# Reading a nanobody interface with 3-dehydroquinate dehydratase

The starting design is a nanobody that sets its CDR3 loop between a strand and a helix of its target, 3-dehydroquinate dehydratase from Paenibacillus. All structures and binding changes here come from a computer model's assessment of predicted interfaces, not from measurement.

Target sequence, possibly a single domain: MKTMISLQNKIIPVYLNESNNKKALDKLGEVLNRKLETGKTAVKNCIRSLISVEISGSEATLHAINEKDTLTISLY

Starting binder, numbered sequentially along the chain: EVQLVESGGGLVQAGGSLRLSCAASGRTSSIYDIGWFRQAPGKERTFVARIEWSGGSTYYADSVKGRFTISRDNAKNTVYLQMNSLKPEDTAIYYCAASLTYGGILIWSYWGQGTQVTVSS

Modelled complex:
Amino acid sequence: MKTMISLQNKIIPVYLNESNNKKALDKLGEVLNRKLETGKTAVKNCIRSLISVEISGSEATLHAINEKDTLTISLY
Amino acid sequence: EVQLVESGGGLVQAGGSLRLSCAASGRTSSIYDIGWFRQAPGKERTFVARIEWSGGSTYYADSVKGRFTISRDNAKNTVYLQMNSLKPEDTAIYYCAASLTYGGILIWSYWGQGTQVTVSS
């Protein structure tokens, strides 16, 4: 399943495996916002350069335009 | 909690116009933006336009600027997409979506069923 988020006027796809999609999306919004406020610089830069997000279980995998590796964050 | 129903899709010749409607109902006070996305056959869903629920600022994809206009009628909880100068490349299923916000992050939580727009040459 696929939906979208917007950050700084960019549209970023979010891929979800299934069930409880709204709960997972709401938690993604909360967690990303918190990391932008209080996270480490590298994490903030990853979020600001996102090209896609994958949610699986209680984790979100962030893919950014200039990152060799993905970043995984816990939603719960 | 929020339901979105699109209407107004159809078949139209290139150069023509079409107006899509998106009626929102339910707990609409939680909505931050309403927007339109589209999905062409075999392609990923892409952004078309959005309008801020408060303040009414509008944003458009570059491919539709100058041809499409998003607007709303708050009394009816309805958002419109006026599509002018239509091209075959505009052929797609058009989806209405509503967002919530977390800081400056919009989460597109609610989606309509989609309405087909087909532009023939």
């Amino acid at each position: 399943m696929k939906t979208m988020i917007s950050l700084q006027n960019k549209i970023i796809p979010v891929y979800l495996n299934e069930s409880n999609n709204k709960k997972a999306l709401d938690k993604l919004g909360e967690v990303l916002n918190r990391k932008l406020e209080t996270g480490k610089t590298a994490v903030k830069n990853c979020i600001r350069s996102l090209i896609s997000v994958e949610i699986s279980g209680s984790e979100a995998t962030l893919h950014a335009i200039n990152e060799k590796d993905t970043l995984t964050i816990s939603l719960y | 909690e929020v339901q979105l129903v699109e209407s107004g899709g159809g078949l139209v010749q290139a150069g023509g116009s079409l107006r899509l409607s998106c009626a929102a109902s339910g707990r609409t006070s939680s909505i931050y933006d309403i927007g339109w996305f589209r999905q062409a056959p075999g392609k990923e869903r892409t952004f078309v336009a959005r309008i801020e629920w408060s303040g009414g600022s509008t944003y458009y994809a570059d491919s539709v600027k100058g041809r499409f206009t998003i607007s709303r009628d708050n009394a009816k909880n309805t958002v419109y997409l006026q599509m002018n100068s239509l091209k075959p490349e505009d052929t797609a299923i058009y989806y209405c979506a509503a967002s919530l916000t977390y800081g400056g992050i919009l989460i597109w939580s609610y989606w309509g069923q989609g309405t087909q727009v087909t532009v023939s040459s």

The binder's Leu106 and Trp108 pair backbone to backbone with the target strand, Ile105 and Ile107 reach hydrophobic residues of both strand and helix, and Tyr102 lies on the helix. In the framework, Phe37 and Phe47 meet target Met4 and Ile11, while Glu44 forms a salt bridge with target Lys2.

Each round edits the running best, initially this design. Edits are carried forward only when predicted binding improves.

## Round 1: I105E and I107R

Ile105 contacts target Leu7, Leu32, Asn33 and Leu36; Ile107 contacts target Ile5, Leu25 and Gly29. The edits are predicted to impair binding severely, and the model cannot place the binder reliably. Burying charges on this largely nonpolar surface is probably costly, since they must shed their water.

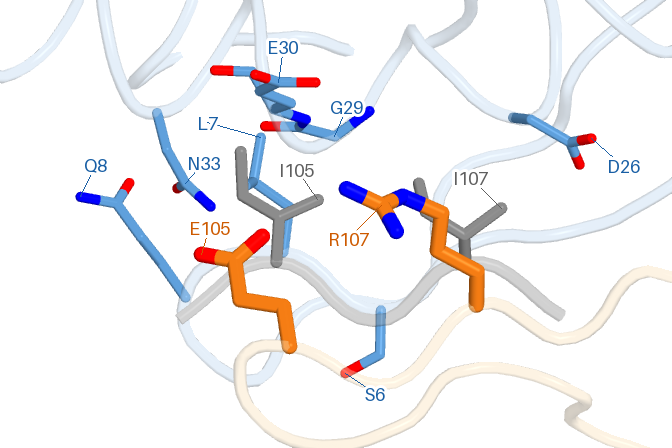
I105E and I107R (old side chains gray, new orange) near target Leu7, Gly29 and Asn33 (blue). Here and below, any dashes link polar atoms that lie close in one sampled model; a bond that most other predictions lack is treated as absent in the text.

## Round 2: G103L and I105M

Gly103 grazes target Asn33, and Ile105 sits among the target's leucines. Predicted binding is greatly reduced, with no dependable arrangement. Both replacements are hydrophobic, so the trouble may be shape or lost glycine flexibility.

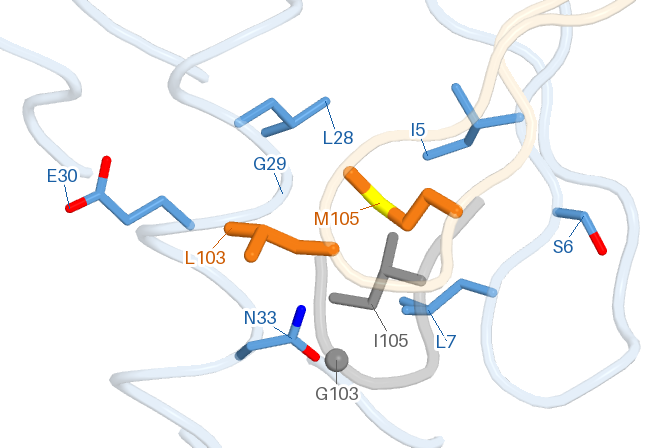
G103L and I105M near target Leu7, Gly29 and Asn33.

## Round 3: I105Y and L106Q

Ile105 faces the leucine patch, while Leu106 rests against target Ser6 and bonds to its backbone. Predicted binding is sharply reduced, and the placement becomes uncertain. Tyrosine may be too bulky, though glutamine's effect cannot be separated.

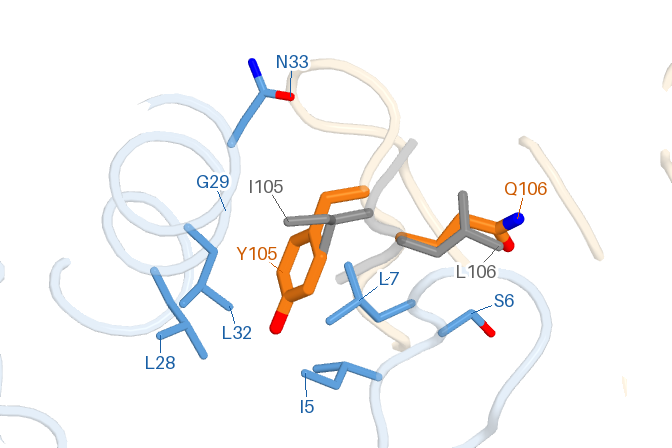
I105Y and L106Q near target Ser6, Leu7 and Leu32.

## Round 4: Y102N and I105Y

Tyr102 covers target Asp26, Gly29 and Glu30, hydrogen-bonding to the aspartate; Ile105 occupies the leucine patch. This pair is predicted to impair binding. No trustworthy contacts emerge, but asparagine presumably covers less helix than a ring does.

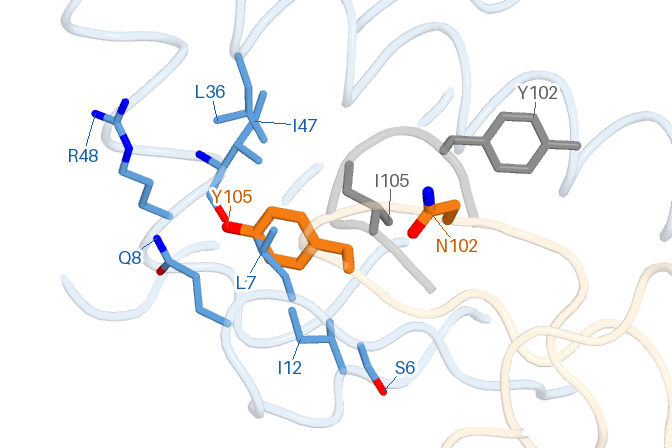
Y102N and I105Y, overlaid on the earlier pose, with target Leu7, Gln8 and Leu36.

## Round 5: Y102E and L106F

Tyr102 lies by target Asp26 and Glu30, and Leu106 by target Ser6. Predicted binding is greatly reduced, leaving the complex unresolved. Repulsion between glutamate and the helix's acidic side chains is a plausible contributor.

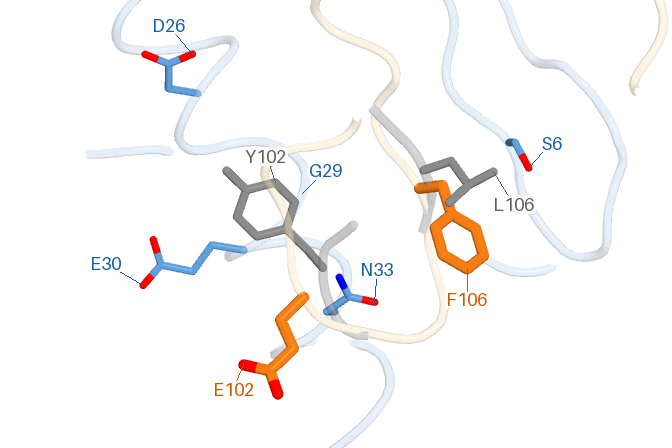
Y102E and L106F near target Ser6, Asp26 and Glu30.

## Round 6: Y102K and I105P

Tyr102 covers the acidic stretch and Ile105 the leucines. The edits are predicted to impair binding strongly, without a reliable structure. Lysine offers complementary charge but no flat face, and proline may distort the backbone beside the strand pairing.

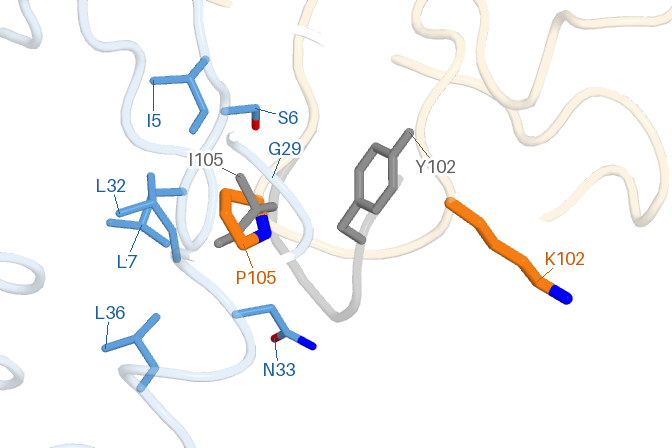
Y102K and I105P near target Leu7, Gly29 and Leu36.

## Round 7: I34M and S109K

Ile34, in CDR1, has no lasting target contact, and Ser109 only brushes target Asp26. Predicted binding is improved, and both edits enter the running best.

Lys109 lies against target Lys22 and Asp26, forming a salt bridge with the latter. Its length and positive charge probably let it use a partner that serine hardly reaches. Met34 stays off the interface, although an indirect contribution remains possible.

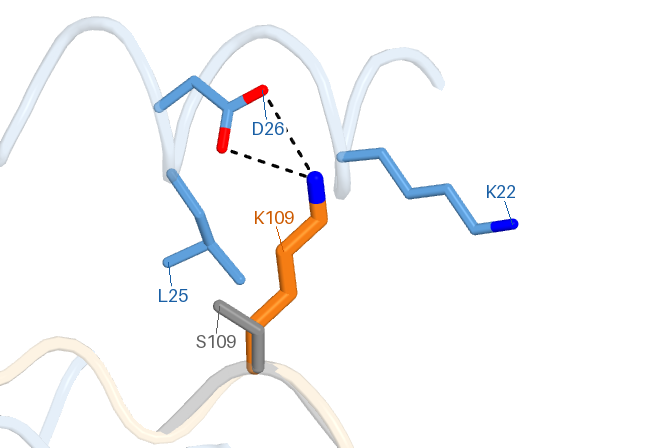
S109K near target Lys22, Leu25 and Asp26.

## Round 8: Y102E and L106F

With Lys109 present, Tyr102 still covers target Asp26, Gly29 and Glu30, and Leu106 still pairs with target Ser6. Predicted binding is again greatly reduced, with no settled placement. The added lysine apparently cannot compensate for this pair.

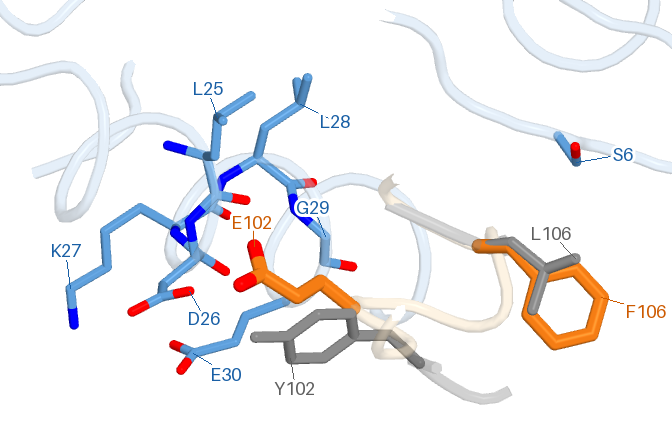
Y102E and L106F, overlaid on the earlier pose, with target Ser6, Asp26 and Glu30.

## Round 9: L100F and I105F

Leu100 skims target Asp26, while Ile105 nestles against the leucine patch. The phenylalanines are predicted to impair binding severely. The geometry is uncertain, but a ring at 105 may fit poorly even without tyrosine's hydroxyl.

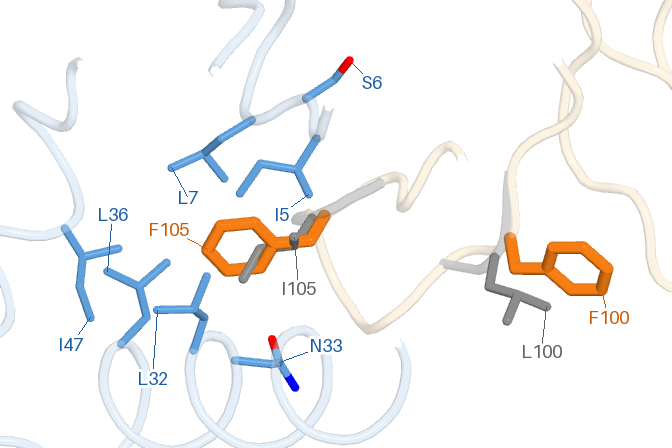
L100F and I105F near target Leu7, Leu32 and Leu36.

## Round 10: G103N and G104W

Both glycines lightly contact target Asn33, and Gly104 also brushes target Ser6, Leu7 and Gln8. Predicted binding is reduced.

Asn103 hydrogen-bonds to target Asn33 and Glu37, and Trp104 leans on target Leu7 and Leu36. These added contacts do not explain the decline. Loop strain might, since glycine permits backbone angles that other residues resist.

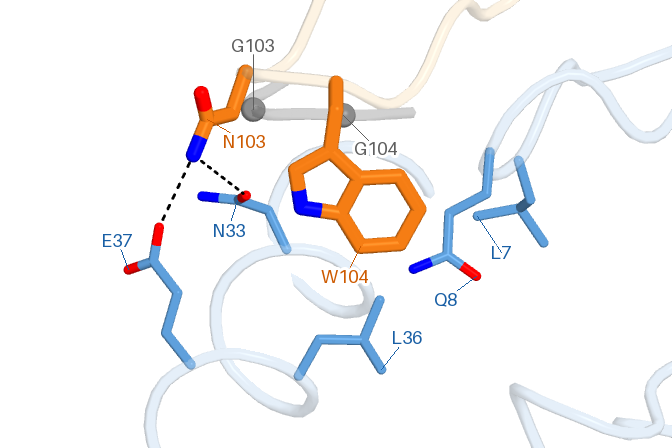
G103N and G104W near target Leu7, Asn33, Leu36 and Glu37.

## Round 11: Y102S and K109Q

Tyr102 spans the target helix, and Lys109 bridges to target Asp26. The edits are predicted to impair binding.

Ser102 makes a backbone hydrogen bond with target Asn33 but loses the ring's contacts, while Gln109 finds no steady partner. Neighbouring contacts shift too, with Ile107 leaving target Leu25. Losing either the ring or the charge could account for the result.

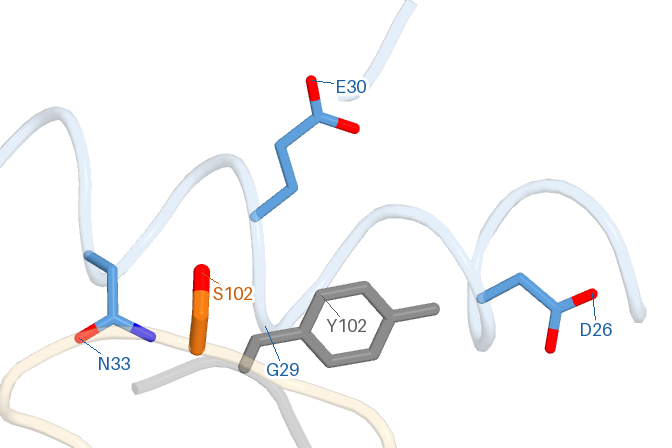
Y102S near target Asp26, Gly29, Glu30 and Asn33.

## Round 12: Y59H and I105L

Tyr59, in CDR2, just reaches target Asn9; Ile105 meets the leucines. Predicted binding is sharply reduced, and no convincing complex appears. Leucine differs from isoleucine only in branching, which suggests a strict shape requirement, though His59 may share responsibility.

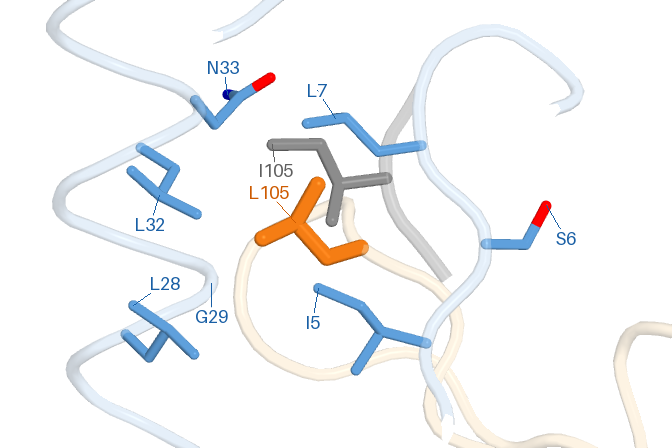
I105L near target Leu7, Leu32 and Asn33.

## Round 13: Y102D and I107L

Tyr102 adjoins the target's acidic residues, and Ile107 sits against target Ile5, Leu25 and Gly29. Predicted binding is greatly reduced, with the placement in doubt. Charge repulsion at 102, altered branching at 107, or both could be responsible.

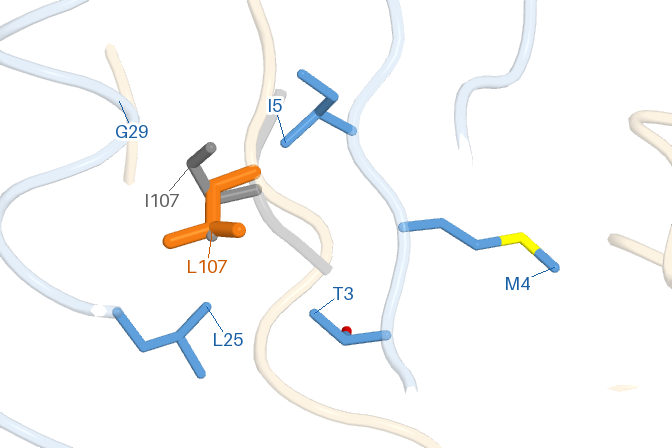
I107L near target Ile5, Leu25 and Gly29.

## Round 14: E52S and L106E

Glu52, in CDR2, makes no persistent target contact, while Leu106 pairs with target Ser6. The edits are predicted to improve binding, and both join the running best.

Glu106 keeps the same backbone bond and packing, and Ser52 remains unengaged, so the contacts leave the gain unexplained. Strand pairing uses main-chain atoms, which may be why it survives such a different side chain.

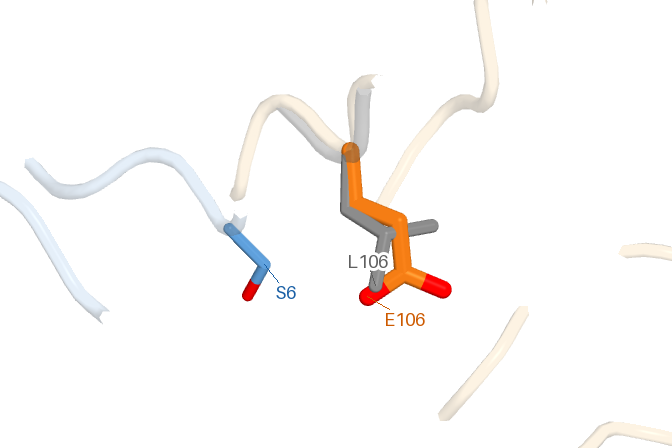
L106E beside target Ser6.

## Round 15: L100K and G104A

Leu100 grazes target Asp26, and Gly104 loosely meets the target strand and Asn33. Predicted binding is improved, and both edits are carried forward.

Ala104 makes a backbone hydrogen bond with target Asn33. Lys100 still only skims target Asp26, while Lys109 renews its packing there. Alanine may steady the loop, and lysine may complement the acidic helix from a distance; neither effect is isolated.

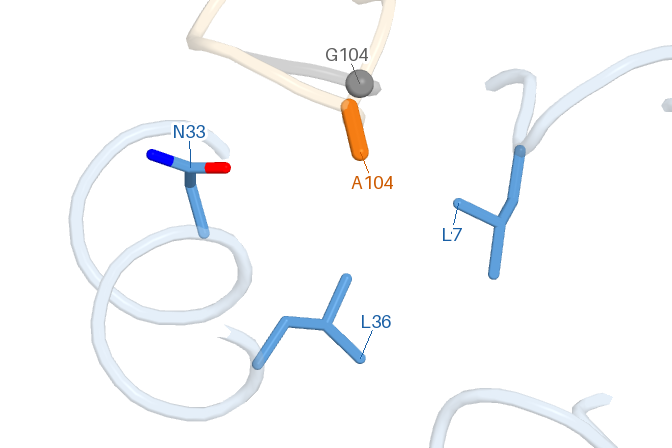
G104A near target Leu7, Asn33 and Leu36.

## Round 16: I107Q and W108Q

Ile107 lies between the target's strand and helix. Trp108 rests on target Met4 and Ile5 and hydrogen-bonds to target Ser6, while making backbone bonds with target Thr3 and Met4. The edits are predicted to impair binding severely, and the binder has no assured position. Polar glutamines probably replace this hydrophobic packing poorly.

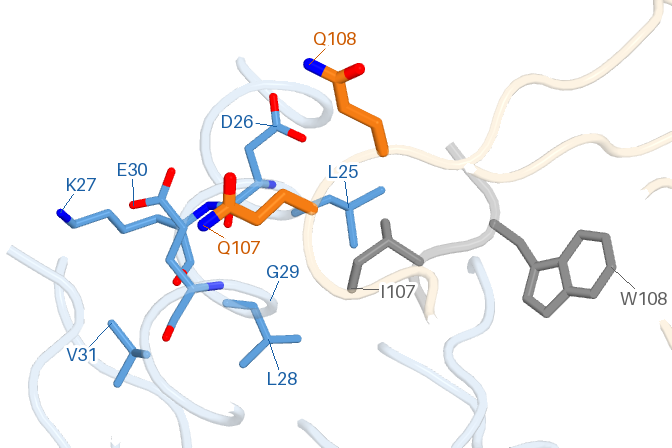
I107Q and W108Q, overlaid on the earlier pose, with target Leu25, Asp26 and Gly29.

## Round 17: Y59N and W108F

Tyr59 brushes target Asn9, while Trp108 engages the target strand from Thr3 to Ser6. Predicted binding is greatly reduced.

Asn59 now contacts target Ile11. Phe108 keeps the backbone bonds and the packing against target Met4, but loses target Ile5 and Ser6. Tryptophan's larger ring and its NH donor therefore seem important, although the edit at 59 could also contribute.

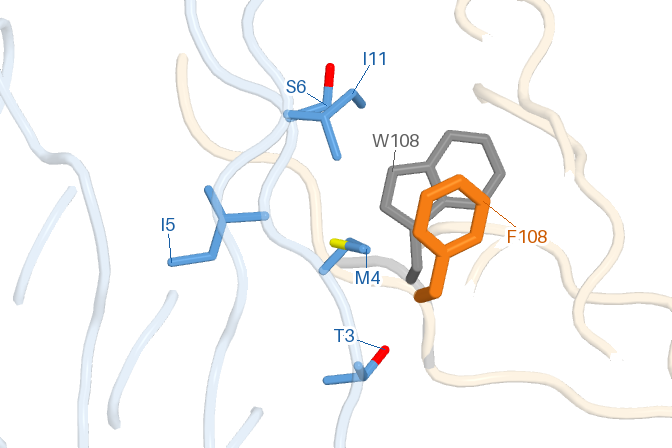
W108F near target Thr3, Met4, Ile5 and Ser6.

## Round 18: K100G and A104F

Lys100 sits loosely by target Asp26, and Ala104 bonds to target Asn33. The pair is predicted to impair binding strongly.

Gly100 has no steady contact. Phe104 retains the bond, meets target Leu7, Gln8 and Leu36, and pairs with that glutamine's backbone. However, framework Glu44 and Arg45 lose contacts with target Lys2, and Glu44 loses its bond to target Tyr15. Accommodating the ring may shift the binder at the framework's expense.

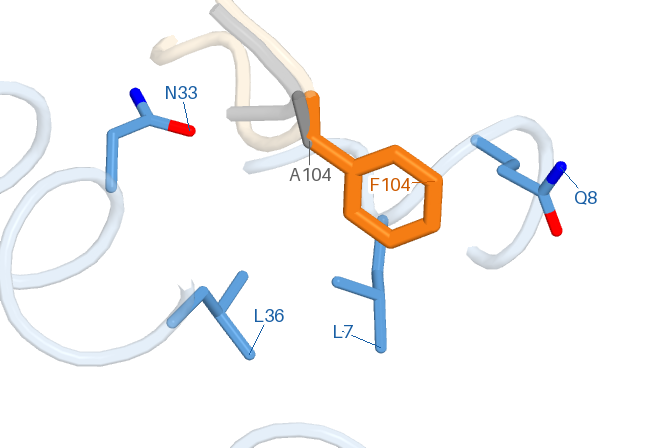
A104F near target Leu7, Gln8, Asn33 and Leu36.

## Round 19: A104G and E106L

These edits restore starting residues where Ala104 bonds to target Asn33 and Glu106 pairs with target Ser6. Predicted binding is greatly reduced.

Gly104 loses its hydrogen bond, while Leu106 preserves the pairing. Some framework contacts with target Lys2 disappear, as does Lys109's packing against target Asp26. At least one of Ala104 and Glu106 thus appears to matter, perhaps by positioning the loop.

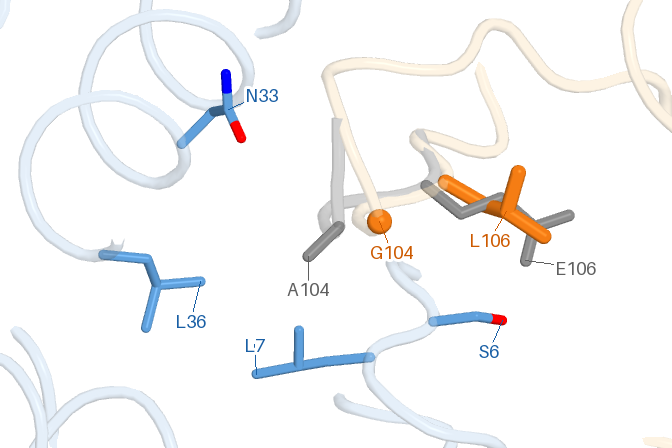
A104G and E106L near target Ser6, Leu7 and Asn33.

## The resulting design

The overall best comes from round 15 and carries I34M, E52S, L100K, G104A, L106E and S109K. Its predicted binding is greatly improved over the start, and its interface is modelled with confidence.

Final sequence: EVQLVESGGGLVQAGGSLRLSCAASGRTSSIYDMGWFRQAPGKERTFVARISWSGGSTYYADSVKGRFTISRDNAKNTVYLQMNSLKPEDTAIYYCAASKTYGAIEIWKYWGQGTQVTVSS

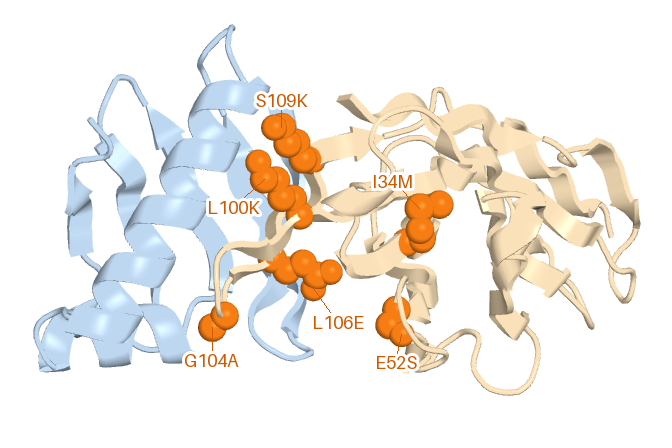
The final complex, with the target pale blue, the binder pale orange and side chains that differ from the start as orange spheres.

## What this target wants

The predictions favor a CDR3 that pairs with the target strand through positions 106 and 108, with isoleucines at 105 and 107 against the hydrophobic surface, tryptophan at 108 and tyrosine at 102 across the helix. Framework Phe37, Glu44, Arg45, Phe47 and Trp111, with Arg50 of CDR2, complete the interface.

Around that core, they favor lysine at 109 facing target Asp26, a small alanine at 104 and glutamate at 106. Because edits come in pairs, each individual preference is an inference.

They disfavor acidic residues at 102, large rings at 104, smaller side chains at 108, and replacing either isoleucine, even with leucine. Extra local contacts are no guarantee of better predicted binding, especially when contacts elsewhere are lost.